# Fitting a minibinder to a DUF1902 protein

Let's begin with the surface our binder covers. The target, a DUF1902 domain-containing protein from Aureimonas, presents a stretch of beta strand beside a helix, with hydrophobic side chains in the middle and charges around the rim.

Here is the target: MSQRPTIFTVTAFRDEEADVWVGSCDAVPMTAESESLDLLLVRLAEMAADLLPDNHPGLDPSSVFLQLSVLQDIGSHAAAA

And here is the starting minibinder, 65 residues long: MPMTLEEAKEEARKLAPGVTVEPKEDSYEAVWRTPRGEKYGIIGDTPQEAYEIFKRFIERLRARQ

Predicted structure:
């Protein structure tokens, strides 16, 4: 039996008033904001590496992956034209 | 005028007990020790950014209750 990766799901949405992506993962827990989804994931990965030893001491950080789930409101794009 | 680190610490404490804002390498981290003892983290590039992200997080959290 090979080692299985541990997957934490980050849910991301656009905050239109603050004009940023908001990403959070309740299982760590952590939240971050960024102008782009790529940078959001980088920041969240750095935060997870710092937080997991304290909150999940039995977990091997090198076997952890973040899965990004993006909620995009399609109604805001219909109004832009 | 952007917040100093000390101002960000003081304002963060008004939002929730058990929160600190500290320098972390090239950034600033708001750490909230939840009532259950979890370490919740938020990173910003300045003390003001770390505080503002924490404030929005707390407001969203309380709106769900």
């Amino acid at each position: 039996m090979s080692q299985r990766p541990t997957i934490f799901t980050v849910t991301a949405f656009r905050d239109e008033e603050a004009d940023v992506w908001v990403g959070s993962c309740d299982a760590v827990p952590m939240t971050a904001e960024s102008e782009s989804l790529d940078l959001l994931l980088v920041r969240l990965a750095e935060m997870a590496a710092d937080l997991l030893p304290d909150n999940h001491p039995g977990l091997d950080p090198s076997s952890v992956f973040l899965q990004l789930s993006v909620l995009q409101d399609i109604g805001s794009h219909a109004a832009a034209a | 005028m952007p917040m100093t680190l000390e101002e960000a610490k003081e304002e963060a404490r008004k939002l929730a007990p058990g929160v600190t804002v500290e320098p972390k390498e090239d950034s600033y981290e708001a750490v909230w020790r939840t009532p259950r003892g979890e370490k919740y983290g938020i990173i910003g590039d300045t003390p003001q950014e770390a505080y503002e992200i924490f404030k929005r997080f707390i407001e969203r959290l309380r709106a769900r209750q």

The binder's third strand lies against the target's Pro29, Met30 and Thr31 and its helical Met47 and Leu51. The binder's second helix reaches the target's Asp15, Val22 and Glu33.

Every structure and binding effect here is computed, and none has been tested experimentally. Each step makes one or two substitutions in the best binder so far, which we call the parent.

## Step 1: Arg60 to Trp

Arg60, on the binder's second helix, rests against the target's Phe13 and Val22 and forms salt bridges with its Asp15 and Glu33. With tryptophan here, the design ranks worse. It has no reliable placement on the target, plausibly because a neutral ring cannot replace those charge pairs.

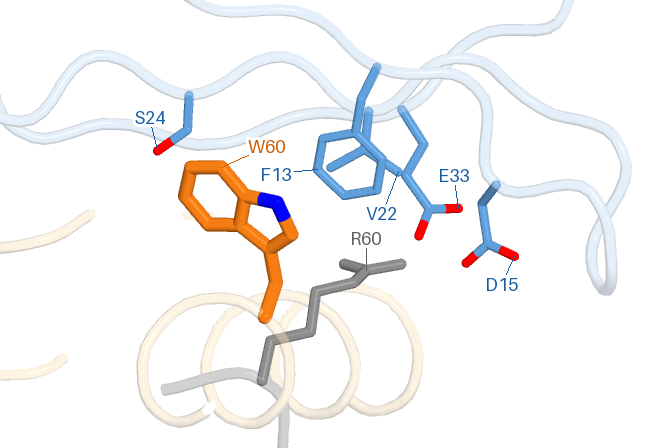
Arg60 to Trp, with the old side chain gray, the new one orange, and target Phe13, Asp15, Val22, Ser24 and Glu33 blue. Only one of the repeated predictions is pictured each time, with dashes for its possible hydrogen bonds; the text counts only contacts that most of the models share.

## Step 2: Glu29 to Phe

On the binder's second strand, Glu29 sits near another negative charge, the target's Asp50. We substitute phenylalanine, and predicted binding is stronger. The ring lies against target Asp50 and Leu51, while binder Ile43 picks up target Glu46. Trading repulsion for packing probably explains the gain, and Phe29 goes forward.

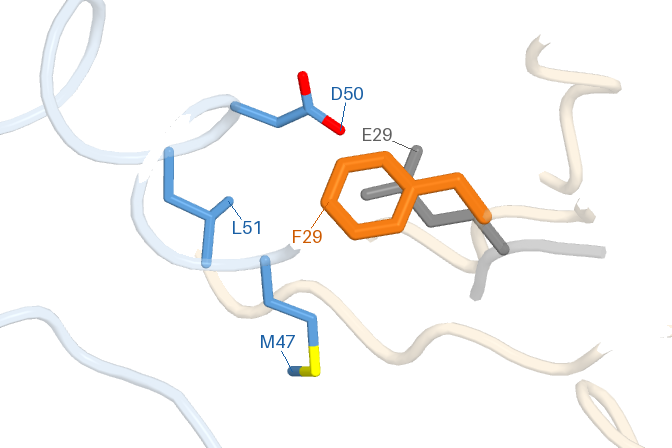
Glu29 to Phe beside target Met47, Asp50 and Leu51.

## Step 3: Arg56 to Gln

The binder's helical Arg56 pairs with the target's Glu33. Glutamine comes out behind in the prediction. It finds no lasting partner and the binder shifts, gaining backbone hydrogen bonds at Gly41 but losing, among other contacts, the salt bridge from its Glu49 to target Arg43. The lost charge pairs may outweigh the gains.

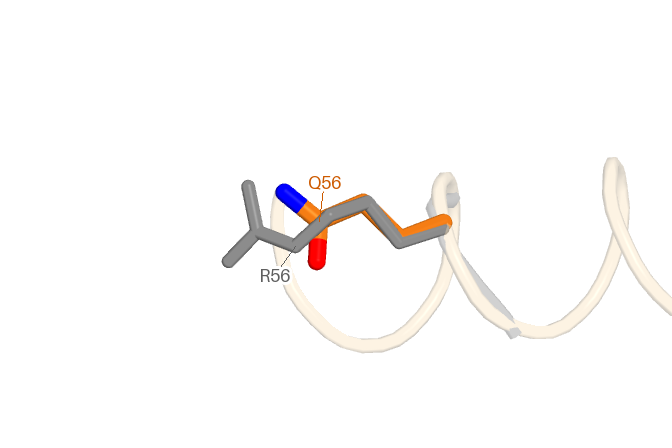
Arg56 to Gln, with the old binder laid onto the new pose and no target residue near enough to draw.

## Step 4: Trp32 to Tyr

Trp32, in the binder's second strand, makes no consistent contact with the target. Changing it to tyrosine is expected to hurt, and the binding position becomes uncertain. Interface contacts don't explain this; perhaps the larger ring supports the binder's own fold.

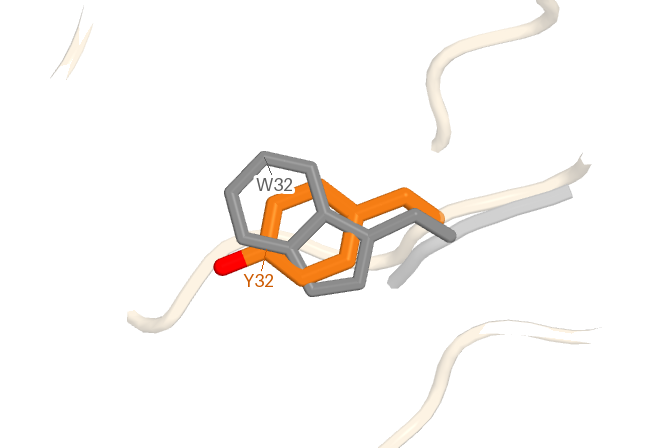
Trp32 to Tyr, with no target residue within drawing distance.

## Step 5: Tyr40 to Ala

Now to the binder's third strand, where Tyr40 leans on the target's Pro29 and Met30. Cut it back to alanine, and the modelled interface improves. Alanine only grazes target Pro29 and Leu51, so added contact is an unlikely cause. The strand may simply settle more easily without the ring. We keep Ala40.

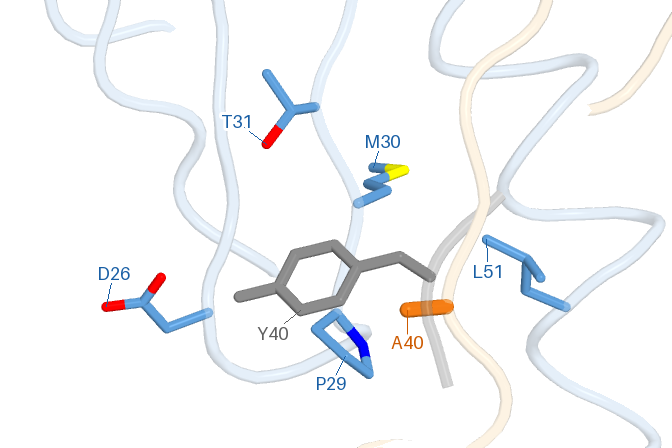
Tyr40 to Ala among target Asp26, Pro29, Met30, Thr31 and Leu51.

## Step 6: Ile53 to Leu

Ile53, on the binder's second helix, touches the target's Glu33. Its isomer leucine ranks far worse, and no dependable pose emerges. Moving the side-chain branch may spoil the fit in this parent, though we have no contacts to confirm it.

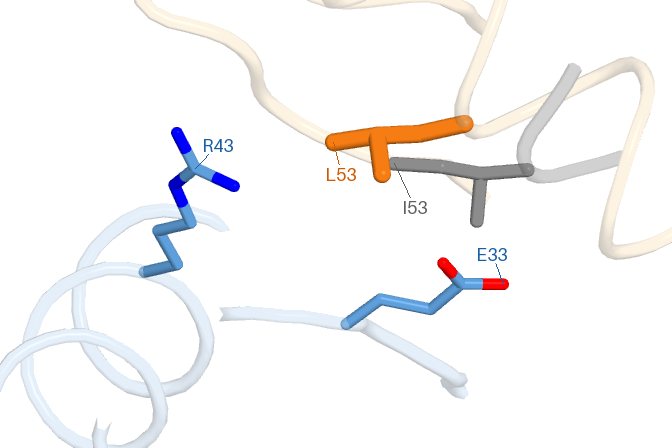
Ile53 to Leu near target Glu33 and Arg43.

## Step 7: Gly41 to Leu

Gly41, in the binder's third strand, lightly brushes the target's Pro29, Met30, Thr31, Met47 and Leu51. With leucine, predicted binding is much weaker. The binder cannot be placed with confidence, perhaps because this parent, as it sits, has no room for the added bulk.

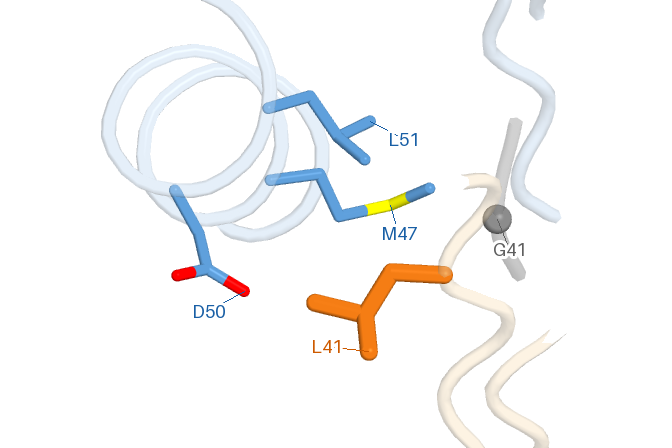
Gly41 to Leu with target Met47, Asp50 and Leu51.

## Step 8: Arg60 to Trp

We revisit this substitution in a parent carrying Phe29 and Ala40. Binder Arg60 still bridges the target's Asp15 and Glu33 and touches its Val22. Tryptophan comes out far behind in the prediction. Again the pose is uncertain, which supports the idea that this acidic patch favors a positive partner.

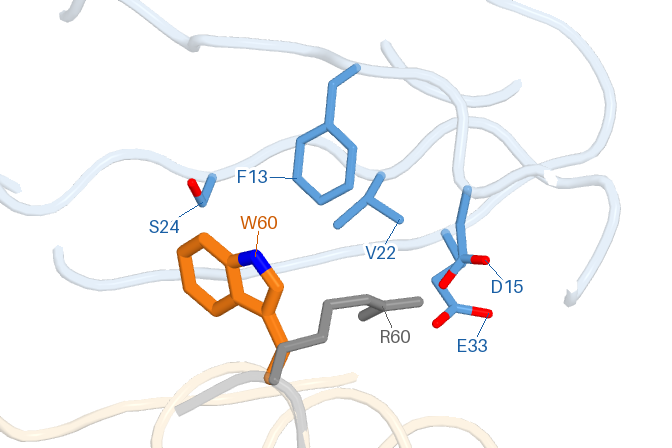
Arg60 to Trp, laid onto the earlier pose, with target Phe13, Asp15, Val22, Ser24 and Glu33.

## Step 9: Glu25 to Arg

In a binder loop, Glu25 lies near the like-charged target Glu46. Reversing the charge with arginine leaves predicted binding about the same. A salt bridge to Glu46 does form, but binder Ile42 loses touch with target Thr31. These may cancel, or an exposed charge pair may be worth little. The parent stays.

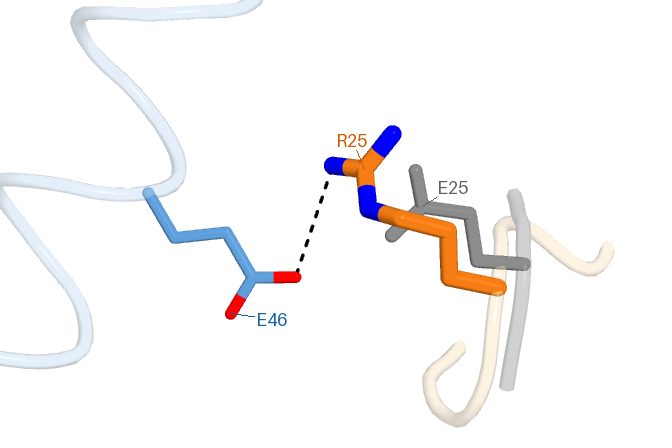
Glu25 to Arg opposite target Glu46.

## Step 10: Gly41 to Leu and Ile53 to Leu

Next, two substitutions we have seen separately arrive together. Binder Gly41 skims the target's strand and helix, and binder Ile53 touches target Glu33. The pair ranks far better and gives us a new parent.

The binder shifts. Its Leu41 packs against target Met47 and Leu51 and makes backbone hydrogen bonds with target Pro29 and Thr31, while its Ile43 also bonds to that threonine's backbone, as in a shared beta sheet. Binder Leu53 now covers target Val22, Thr31 and Glu33. Binder Ala40 settles on target Pro29 and binder Asp45 gains a hydrogen bond to target Glu33, although the binder's Phe29 leaves target Asp50 and Leu51, and its Lys39 stops packing against target Asp54.

Remember that each substitution alone ranks far worse in the very same parent. The two leucines apparently support a new seating that neither can sustain alone.

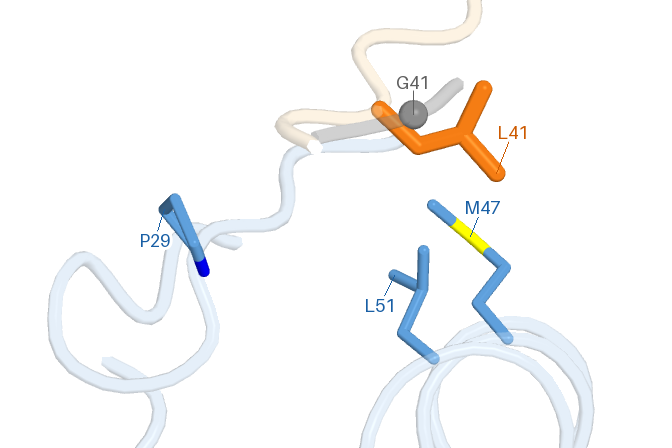
Gly41 to Leu with target Pro29, Met47 and Leu51.

## Step 11: Ala40 to Ile

The binder's Ala40 now sits against the target's Pro29. When it becomes isoleucine, the modelled interface deteriorates sharply, leaving no trustworthy pose. A side chain that branches so near the backbone may crowd the newly paired strands.

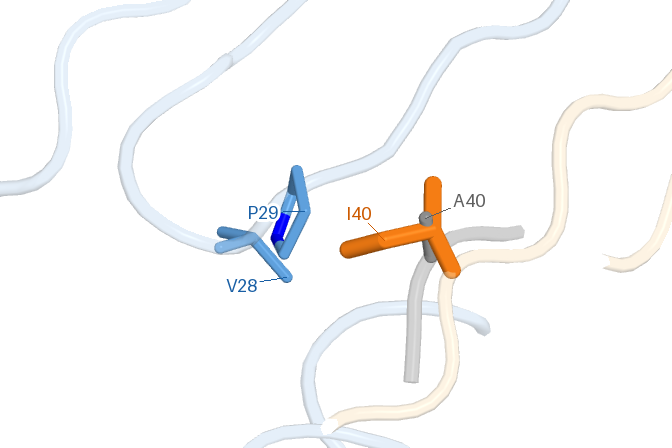
Ala40 to Ile, laid onto the earlier pose, beside target Val28 and Pro29.

## Step 12: Glu38 to Asp and Ile43 to Phe

Both positions belong to the binder's third strand. Glu38 contacts target Pro29 and Asn55, while Ile43 bonds to target Thr31 and touches target Met47. Together, the substitutions make predicted binding much weaker. Asp38 retains only Asn55, whereas Phe43 keeps its partners and adds target Ala32 and Arg43. The shorter reach or the bulkier ring could be responsible; we cannot separate them.

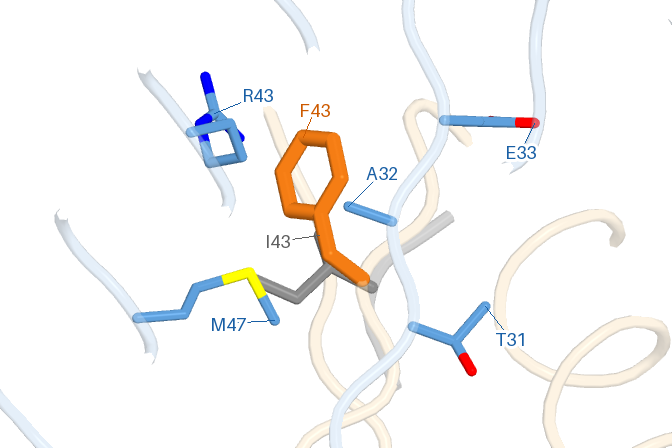
Ile43 to Phe amid target Thr31, Ala32, Glu33, Arg43 and Met47.

## Step 13: Glu38 to Gly and Glu49 to Asp

Binder Glu38 again starts against target Pro29 and Asn55, and the binder's helical Glu49 touches the like-charged target Glu33. This pair ranks far worse. Gly38 hardly reaches Asn55, Asp49 remains against Glu33, and binder Thr34 picks up target Pro29. Both steps that shorten Glu38 fare badly, suggesting its reach matters, but neither isolates it.

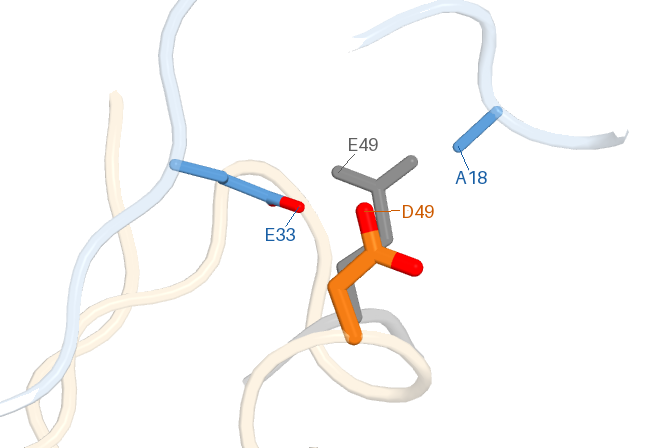
Glu49 to Asp near target Ala18 and Glu33.

## Step 14: Arg64 to Phe

Near the end of the binder's second helix, Arg64 forms a salt bridge with target Asp26. Phenylalanine is expected to hurt. The ring finds no stable contact, and binder Phe57 also loses Asp26. An acidic loop residue probably has little to offer a hydrophobic replacement for its charge partner.

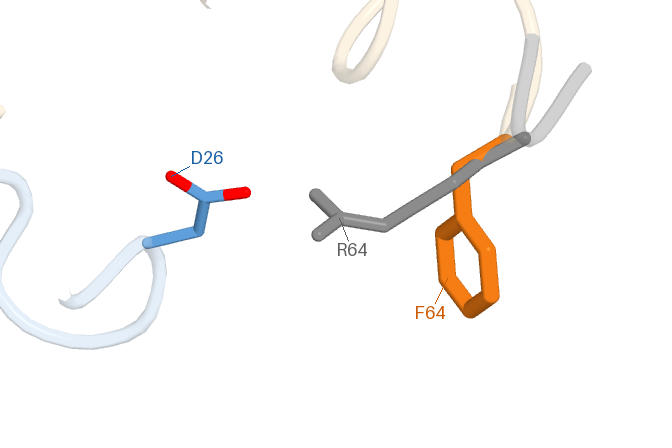
Arg64 to Phe with target Asp26.

## Step 15: Ser27 to Lys

Ser27, on the binder's second strand, hydrogen-bonds to the target's Arg43. Lysine comes out roughly level in the prediction, so the parent stands. Yet it puts a positive charge beside Arg43, and binder Asp45 loses its salt bridge to that arginine. The contacts don't account for this tolerance.

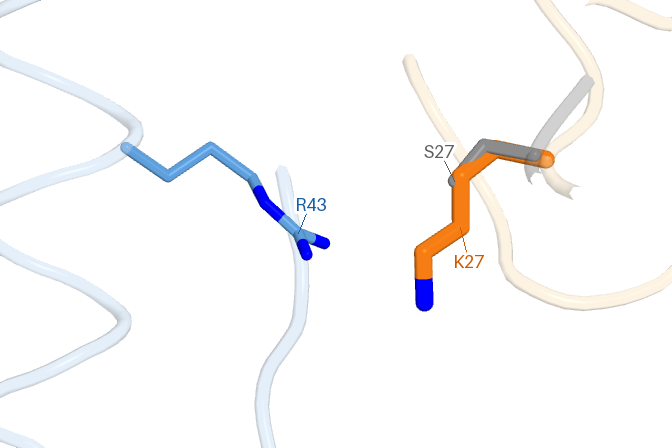
Ser27 to Lys next to target Arg43.

## Step 16: Lys39 to Val

In the binder's third strand, Lys39 lies along target Leu51 and makes a backbone hydrogen bond to target Asn55. With valine, the design ranks far worse and has no convincing docked position. Valine generally suits strands, but it may be too short to replace lysine's long hydrocarbon stem.

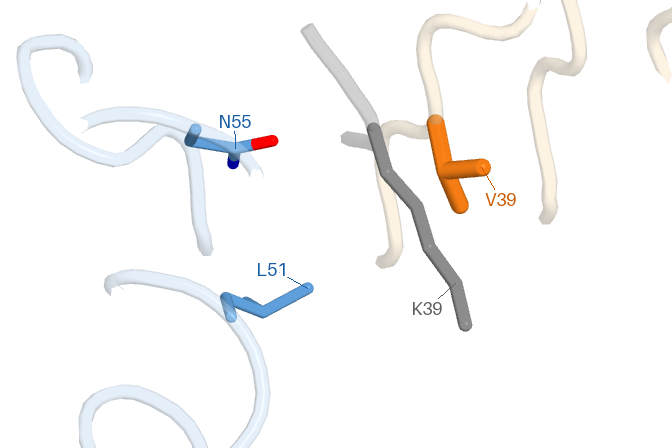
Lys39 to Val, laid onto the earlier pose, with target Leu51 and Asn55.

## Step 17: Ala40 to Ser and Arg60 to Leu

Binder Ala40 touches target Pro29, and in this parent binder Arg60 hydrogen-bonds to target Ser24 and pairs with target Asp26. Predicted binding is much weaker after the double substitution, and the pose is unresolved. A polar group against proline, a lost charge pair, or both could be the cause.

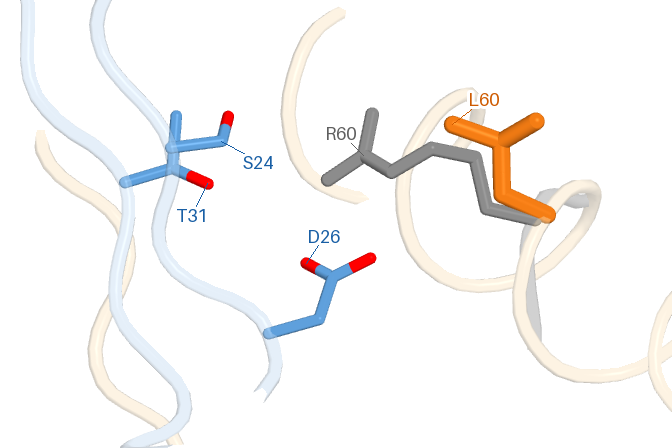
Arg60 to Leu, laid onto the earlier pose, with target Ser24, Asp26 and Thr31.

## Step 18: Glu49 to Asn and Arg56 to Tyr

On the binder's second helix, Glu49 sits against target Glu33, while Arg56 now pairs with target Asp15. The variant ranks about the same and is not kept. Asn49 hydrogen-bonds to Glu33, and Tyr56 trades the salt bridge for packing against target Phe13. Binder Leu53 gains target Ala32, while binder Phe57 loses target Asp26. Gains and losses plausibly balance.

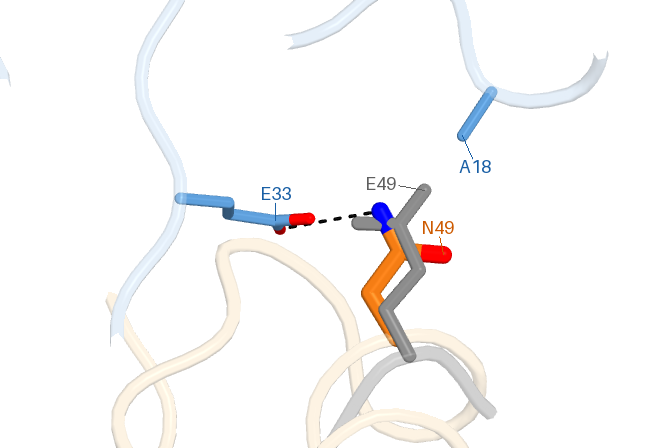
Glu49 to Asn beside target Ala18 and Glu33.

## Step 19: Ile42 to Leu

Ile42, in the binder's paired strand, rests on target Thr31. With leucine, the modelled interface deteriorates greatly. The Thr31 contact survives, and the new contacts include a backbone bond from binder Ile43 to target Glu33. However, target Pro29 loses both its packing with binder Ala40 and its backbone bond with binder Leu41. Isoleucine's preference for strands may help hold that end in place.

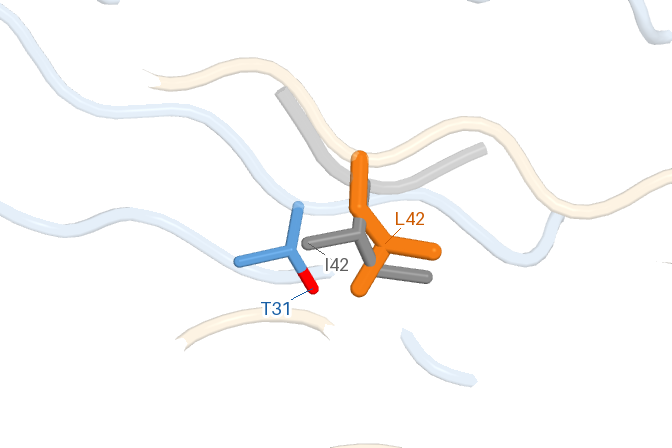
Ile42 to Leu against target Thr31.

## What this target wants

The best design comes from step 10. It carries Glu29 to Phe, Tyr40 to Ala, Gly41 to Leu and Ile53 to Leu, ranks far better than the start, and has a confidently predicted interface.

Here is its sequence: MPMTLEEAKEEARKLAPGVTVEPKEDSYFAVWRTPRGEKALIIGDTPQEAYELFKRFIERLRARQ

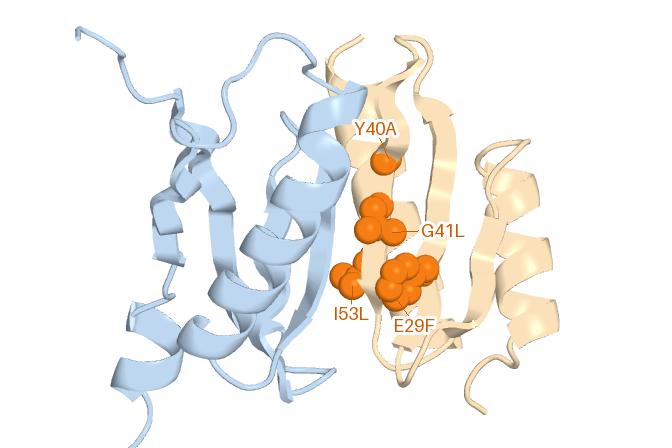
The whole final complex, with the target pale blue, the binder pale orange and the side chains changed from the start as orange spheres.

The predictions favor a binder strand that pairs, through positions 41 and 43, with the backbone of target Pro29 and Thr31. Binder Leu41 and Ile43 supply aliphatic side chains for the target's Met47 and Leu51 patch, while binder Ile42 and Leu53 cover target Thr31. The two leucines are favored only together. Along the same binder strand, the preference is for a small alanine at 40, a long side chain at 39 and, less certainly, glutamate at 38.

Around that core, the predictions favor positive charges facing the target's acids: binder Arg56 meets target Asp15, and binder Arg60 and Arg64 meet target Asp26. Of these, Arg56 looks the most replaceable, at least by tyrosine alongside Asn49. Phenylalanine is preferred to glutamate at binder position 29, although its packing does not survive the shift in pose.

Finally, the predictions argue against aromatic rings at binder positions 60 and 64, against shrinking the binder's Trp32 to tyrosine, and against disturbing the paired strand, where even changing Ile42 to leucine is expected to cost a great deal.